The target is FliS, a flagellar secretion chaperone from Burkholderiales.

Target sequence: MVSSPFGRAQQFARMYAQVGLETEVEAASPHQLVLMLFDGFLESVGRARLAMQAKLIEVKCQQIGRAVRILDEGLRAALDLEAGGDVAHNLHALYSYVISRLTLANLRNDVSILEEADRLIRPIREAWVEIGPQVARGARA

Starting minibinder sequence: PVDVSGFSEEEKYEYYQKVLKNFRKDLRELAKKGKTEKEIFSFISPEYLGKIKRFVKRVVGGLEDE

Here is the predicted structure of the unmutated complex.
């Protein structure tokens, strides 16, 4: 087995995905960057849930930590509390609540709290996706 | 914002669900009116945009652990 079709194809797919991500981020609009943060958050919460159920403690801690970093440093820190009015303040409070819940989920190994975090953040992501075409049209105008 | 310090965890969850529903409605209406990206995203600080880009590469992409 000098070469494996599965190994080669998987290596090529990983390299292609890596180049695609870096290119996408470099060209990304503010809308796309925030969407990537929501997707990354939800992915890490999902991976943490699977790791918690599989008793993979190190992976669980890593993935909950990643979710907290995305929410804290990527989403919450980006809020403009002075210009954003009630929207910014409400999101800030919500993100703070979810960070607190994720910390508790990690401590208690409580899958239901991870599911709560998903149910709170996913509607924000869905709303963000819905306005994407409208924002793109406005930017071209 | 509403003071939720006296709410049970279930009450906080329900309150934030209402906030999210209104947020979704408000964004949808702004987008339909053709507001500029800046107006729609007034709750996001423009000074963090560059930091967010680097952050997305490192944390979401898994490019840096070293």
């Amino acid at each position: 087995m000098v070469s494996s079709p599965f190994g080669r194809a998987q290596q090529f797919a990983r390299m292609y995905a890596q180049v695609g991500l870096e290119t996408e981020v470099e060209a990304a609009s503010p809308h796309q960057l925030v969407l990537m943060l929501f997707d990354g958050f939800l992915e890490s919460v999902g991976r943490a849930r699977l790791a918690m159920q599989a008793k993979l403690i190190e992976v669980k801690c890593q993935q909950i930590g990643r979710a907290v970093r995305i929410l804290d440093e990527g989403l919450r820190a980006a809020l403009d509390l002075e210009a954003g009015g009630d929207v910014a303040h409400n999101l800030h409070a919500l993100y703070s609540y979810v960070i607190s819940r994720l910390t508790l989920a990690n401590l208690r190994n409580d899958v239901s709290i991870l599911e709560e975090a998903d149910r709170l953040i996913r509607p924000i992501r869905e709303a963000w996706v819905e306005i994407g075409p409208q924002v793109a049209r406005g930017a071209r105008a | 914002p509403v003071d939720v310090s006296g709410f049970s965890e279930e009450e906080k969850y329900e309150y934030y669900q209402k906030v999210l529903k209104n947020f979704r409605k408000d964004l949808r209406e702004l987008a339909k009116k053709g507001k500029t990206e800046k107006e729609i995203f007034s709750f996001i600080s423009p000074e963090y945009l560059g930091k967010i880009k680097r952050f997305v590469k490192r944390v979401v992409g898994g490019l840096e652990d070293e």

Nothing here has been tested in an assay, and all structures and effects on binding are a model's predictions.

With the starting design as the template, what follows from E9D and L20V, both in the binder's first helix?

Result: This variant is expected to be a much stronger binder and becomes the template. The shorter D9 keeps the salt bridge to target R101. V20 retains leucine's contacts with target L94, L120 and I124 and adds P123, while binder Y16 and L27 gain contacts too. A smaller side chain may let the helix settle better against this nonpolar surface, but neither mutation can be credited alone.

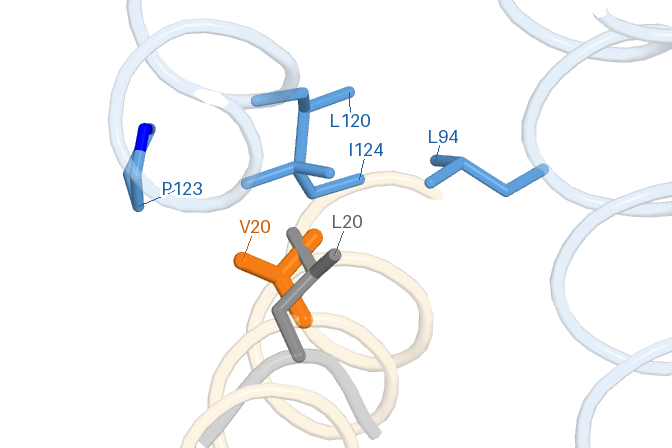
L20V among target L94, L120, P123 and I124, with the old side chain gray, the new one orange and target residues blue. Throughout, dashed lines are the polar contacts of just the one model drawn; the text goes by what most predictions agree on, which may be fewer bonds.

How does the binder fare with R24L in the first helix and F43L in the loop between the helices?

Result: A weaker binder is expected, so the template stays. L24 gives up arginine's salt bridge to target E130. L43 keeps the backbone hydrogen bond to target D80 and still touches V87 and A88, but no longer reaches L91 or W128. Either mutation could be responsible.

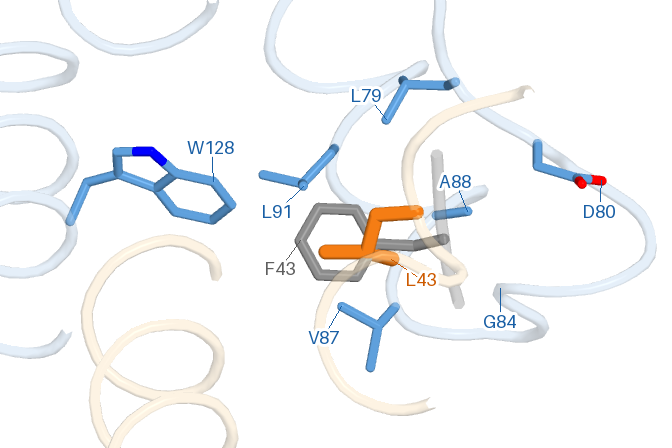
F43L with target L79, D80, G84, V87, A88, L91 and W128.

What if F43R in the loop is paired with V60E in the second helix?

Result: The pair is expected to make a weaker binder. R43 holds none of phenylalanine's contacts. E60 leaves target L37, I70 and R66 for L21 and lies near the like charge of target E43. Both mutations put a charge where a nonpolar side chain sat, which probably suits neither site.

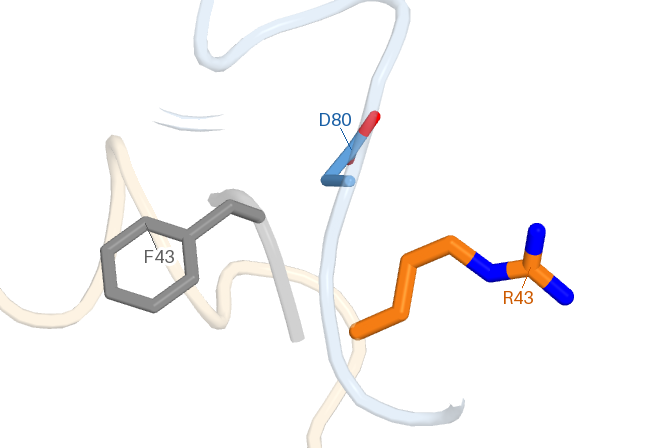
F43R near target D80, with the old binder laid onto the new pose.

Does A31E, in the first helix, make a difference?

Result: Predicted binding is about the same, and the mutation is not kept. Alanine touches target I131 and Q134, whereas glutamate touches only I131. The position seems able to accommodate a longer, charged side chain without profiting from it.

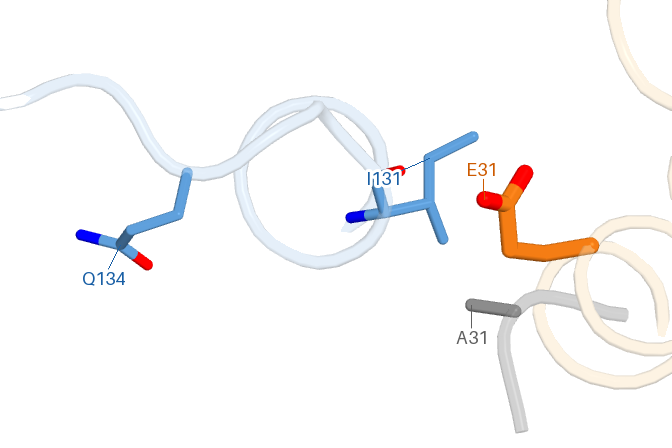
A31E beside target I131 and Q134.

What comes of K12V and Y16I, a turn apart in the first helix?

Result: The variant is expected to bind much like the template, which stays. V12 still meets target Y97, and I16 covers target A93, L94, Y97 and L120 as tyrosine did. Elsewhere, binder D9 and Y13 lose polar links while binder Y15 gains a hydrogen bond to target N90, so gains and losses may cancel.

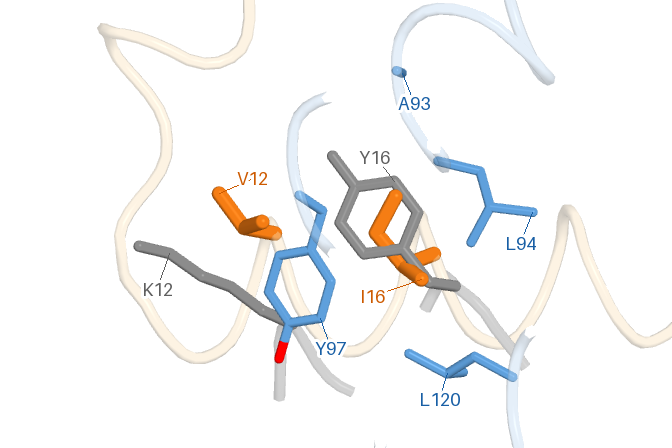
Y16I and K12V with target A93, L94, Y97 and L120.

How does Q17F, also in the first helix, compare?

Result: No real change in binding is expected. Glutamine only grazes target L120, and phenylalanine rests against it, but binder Y16 loses its own contact with that leucine. One nonpolar contact may simply replace another.

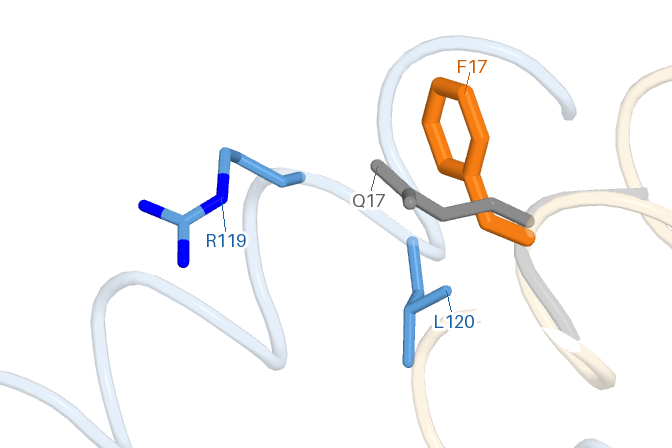
Q17F near target R119 and L120.

What does V60D do in the second helix?

Result: It is expected to give a weaker binder. Valine lies against target L37 and I70, with a hydrogen bond from its backbone to R66. Aspartate makes no lasting contact, and binder L63 also parts from target Q18. This nonpolar patch probably cannot repay the cost of stripping water from a carboxylate.

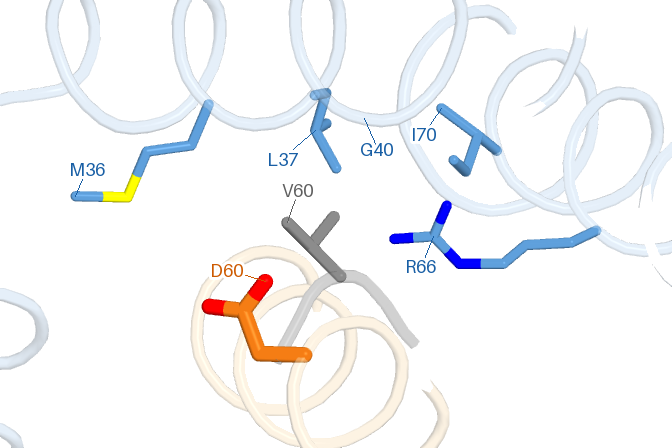
V60D with target M36, L37, G40, R66 and I70.

What happens when Y48A removes a ring from the second helix?

Result: The expected binding is roughly unchanged. Alanine keeps tyrosine's contact with target A78 and loses A77, while binder E37, F55 and V59 pick up contacts. The ring appears dispensable.

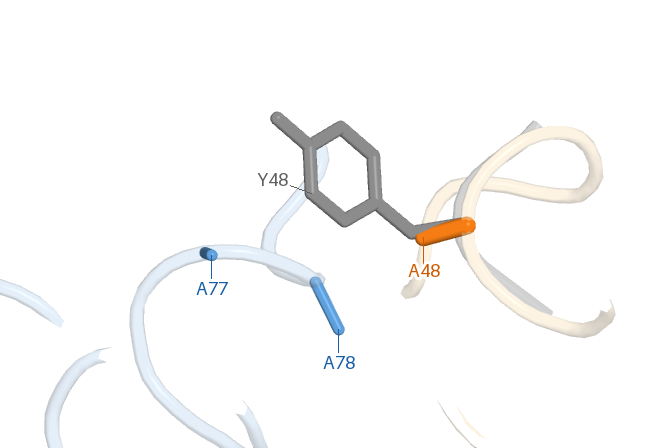
Y48A beside target A77 and A78.

And if the mutation at that position is Y48K?

Result: This variant, too, is expected to be on a par with the template, which retains tyrosine. Lysine trades the ring's packing for hydrogen bonds to the backbone of target A77 and L79. Aromatic, small and positively charged side chains all seem acceptable here.

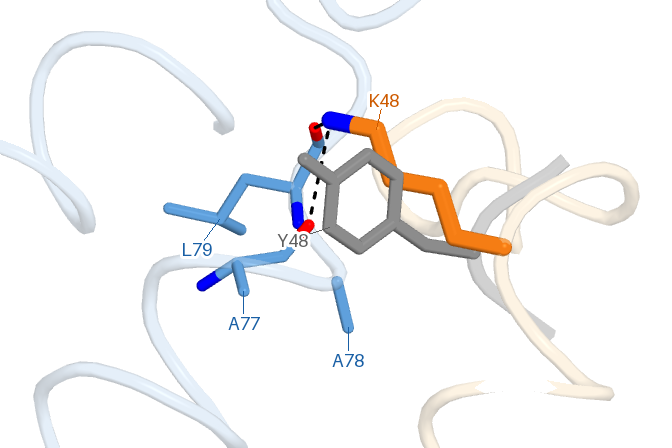
Y48K with target A77, A78 and L79.

How do F43N in the loop and V59W in the second helix work together?

Result: The model expects a weaker binder. N43 touches target D80 but loses the backbone hydrogen bond to it, along with the contacts to V87, A88, L91 and W128. Binder S45 loses its backbone bond to target A78 as well. W59 lies against target R66 and R69, giving up I70 and the hydrogen bond to R66. A loosened loop is a plausible cause, though the tryptophan may contribute.

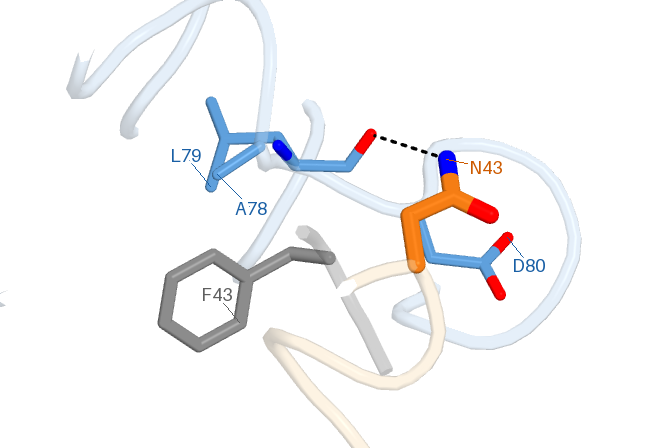
F43N near target A78, L79 and D80, with the old binder laid onto the new pose.

What is the effect of two aromatic mutations in the first helix, D9F and R24W?

Result: This is expected to be a much weaker binder. F9 replaces the salt bridge to target R101 with packing against R101 and E116. W24 keeps target A127 but loses P123 and the salt bridge to E130. A bulky ring may fit one of these sites poorly, but this variant cannot show which.

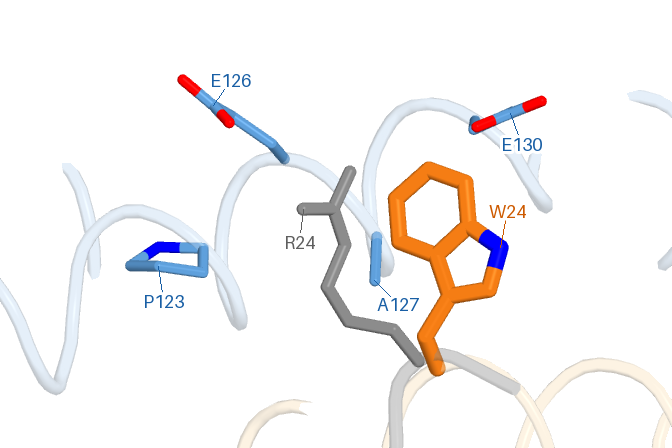
R24W with target P123, E126, A127 and E130.

Where does L30R, in the first helix, leave the design?

Result: A stronger binder is expected, and L30R joins the template. Leucine has no stable contact with the target, and arginine only brushes target V87. Nearby, binder R24 exchanges its salt bridge to target E130 for a hydrogen bond to the backbone of P123, while binder R28 comes to rest against target E130. The benefit may be indirect, since the new side chain's own contact hardly explains it.

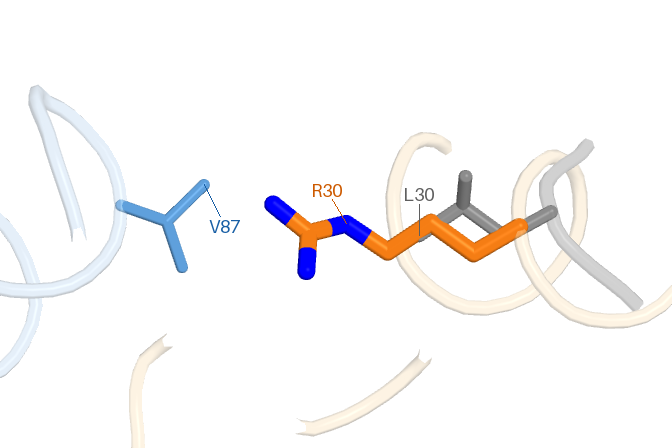
L30R near target V87.

What does the larger ring of F43W do in the loop?

Result: The variant is expected to be a weaker binder than the new template. Tryptophan preserves the backbone bond to target D80 and all of phenylalanine's nonpolar partners, and adds L79. The contacts do not account for the decline, although a bigger ring could strain the fit.

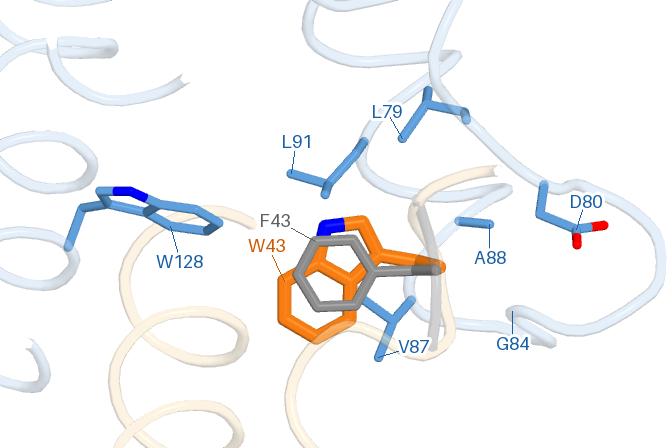
F43W among target L79, D80, G84, V87, A88, L91 and W128.

Suppose F43R is combined with K53L in the second helix: what then?

Result: A far weaker binder is expected, sitting differently on the target. R43 only skims target A78, L79 and D80, abandoning the nonpolar cluster that held phenylalanine. L53 keeps target V25 but loses L33 and lysine's hydrogen bond to the backbone of E26. Both the loop and the helix lose contacts, and their shares in the outcome cannot be separated.

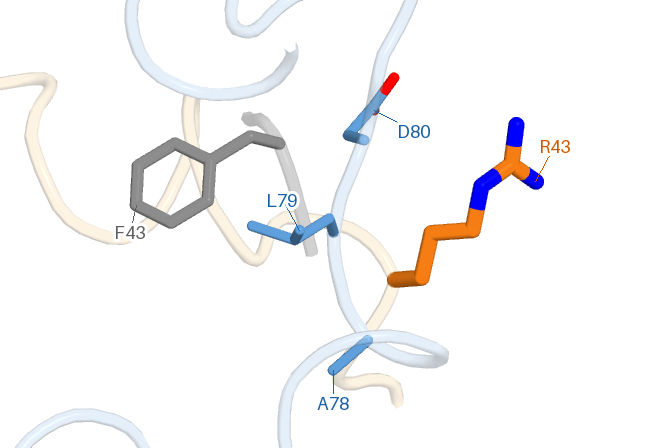
F43R near target A78, L79 and D80, with the old binder laid onto the new pose.

How does P46F, at the start of the second helix, affect the design?

Result: It is expected to make a stronger binder and is carried into the template. Proline makes no consistent contact, whereas phenylalanine lies against target P30. Binder L49 also gains target V34 and A78, although a few contacts elsewhere lapse. Aromatic faces pair well with proline rings, which may explain the gain.

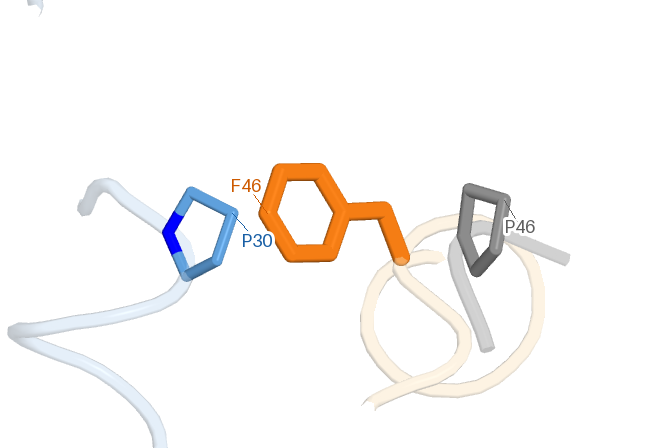
P46F beside target P30.

What about Y13N in the first helix?

Result: Binding is predicted to stay about level, and the template keeps tyrosine. Asparagine still touches target E116 but loses L120 and the hydrogen bond to R119. Those interactions apparently add little, perhaps because other binder residues also cover that leucine.

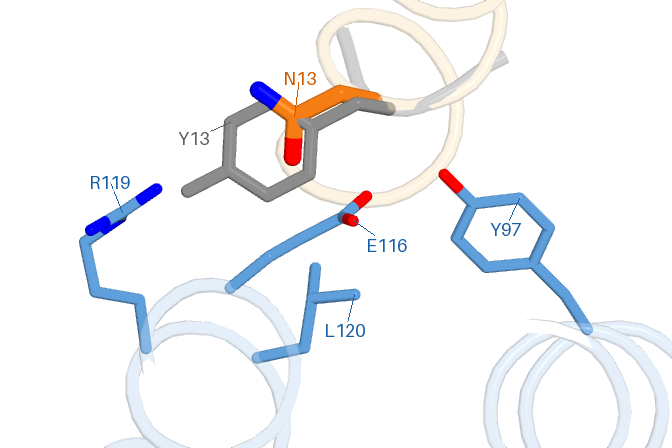
Y13N with target Y97, E116, R119 and L120.

How does the binder respond to F41D in the loop?

Result: The expectation is a much weaker binder. Phenylalanine spans target H31, W128, I131 and V135, while aspartate reaches only W128 and V135. Binder F23 also loses target W128. Replacing a broad ring with a short, charged group probably leaves this largely nonpolar site poorly filled.

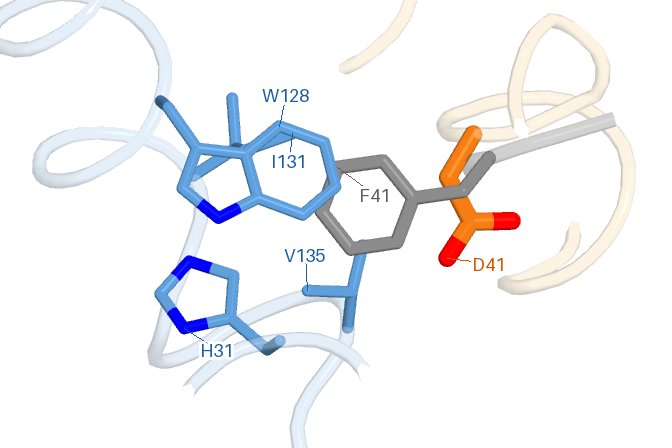
F41D among target H31, W128, I131 and V135.

What does the same substitution do two residues along, as F43D?

Result: This variant is expected to be a weaker binder, and its placement on the target changes. Aspartate makes only glancing contact with target A83 and G84, losing the backbone bond to D80 and the packing against V87, A88, L91 and W128. With no second mutation involved, this supports the idea that phenylalanine anchors the loop.

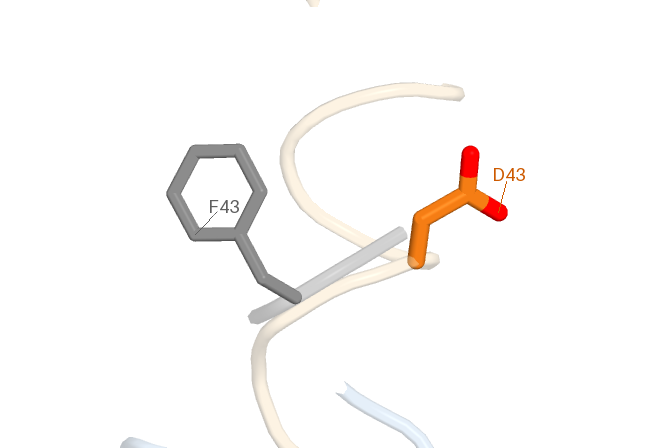
F43D, with the old binder laid onto the new pose and no target residue close enough to be drawn.

What follows from D9W in the first helix?

Result: The variant is expected to be about as strong a binder as the template, and is not adopted. Tryptophan gives up the salt bridge to target R101 and lies against R101 and E116, as phenylalanine did. This tolerance suggests that R24W was the costlier partner of D9F, though that pair used a different ring and an earlier template.

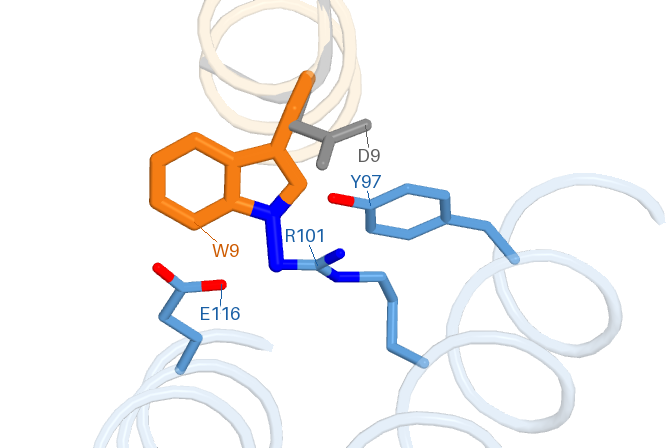
D9W with target Y97, R101 and E116.

The best design overall carries E9D, L20V, L30R and P46F. It is expected to be a much stronger binder than the starting design, and its interface is predicted with confidence.

Final sequence: PVDVSGFSDEEKYEYYQKVVKNFRKDLRERAKKGKTEKEIFSFISFEYLGKIKRFVKRVVGGLEDE

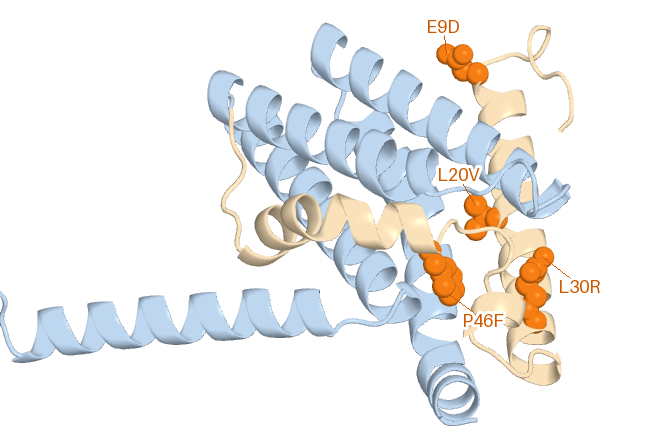
The final complex, with the target pale blue, the binder pale orange and side chains that differ from the start as orange spheres.

Against FliS, the predictions favor phenylalanine at binder loop positions 41 and 43. The first covers target H31, W128, I131 and V135. The second fits against target V87, A88, L91 and W128 while its backbone bonds to D80. Aspartate is unfavorable at either position, and every variant that replaces binder F43 is predicted to be weaker, even the one with tryptophan.

Along the binder's first helix, the favored design has a compact valine at 20, introduced together with aspartate at 9, facing target L94, L120 and I124. Arginine is preferred to leucine at 30. Arginine also seems worth keeping at 24, although it was only replaced alongside other mutations. In the second helix, the predictions favor an aromatic ring at 46 against target P30 and a nonpolar side chain such as valine at 60.

Binder positions 9, 13, 17, 31 and 48 tolerate the single mutations tried, as 12 and 16 do jointly, so they appear to offer room for variation. What the predictions most clearly advise against is putting charge into the nonpolar sites occupied by binder positions 41, 43 and 60.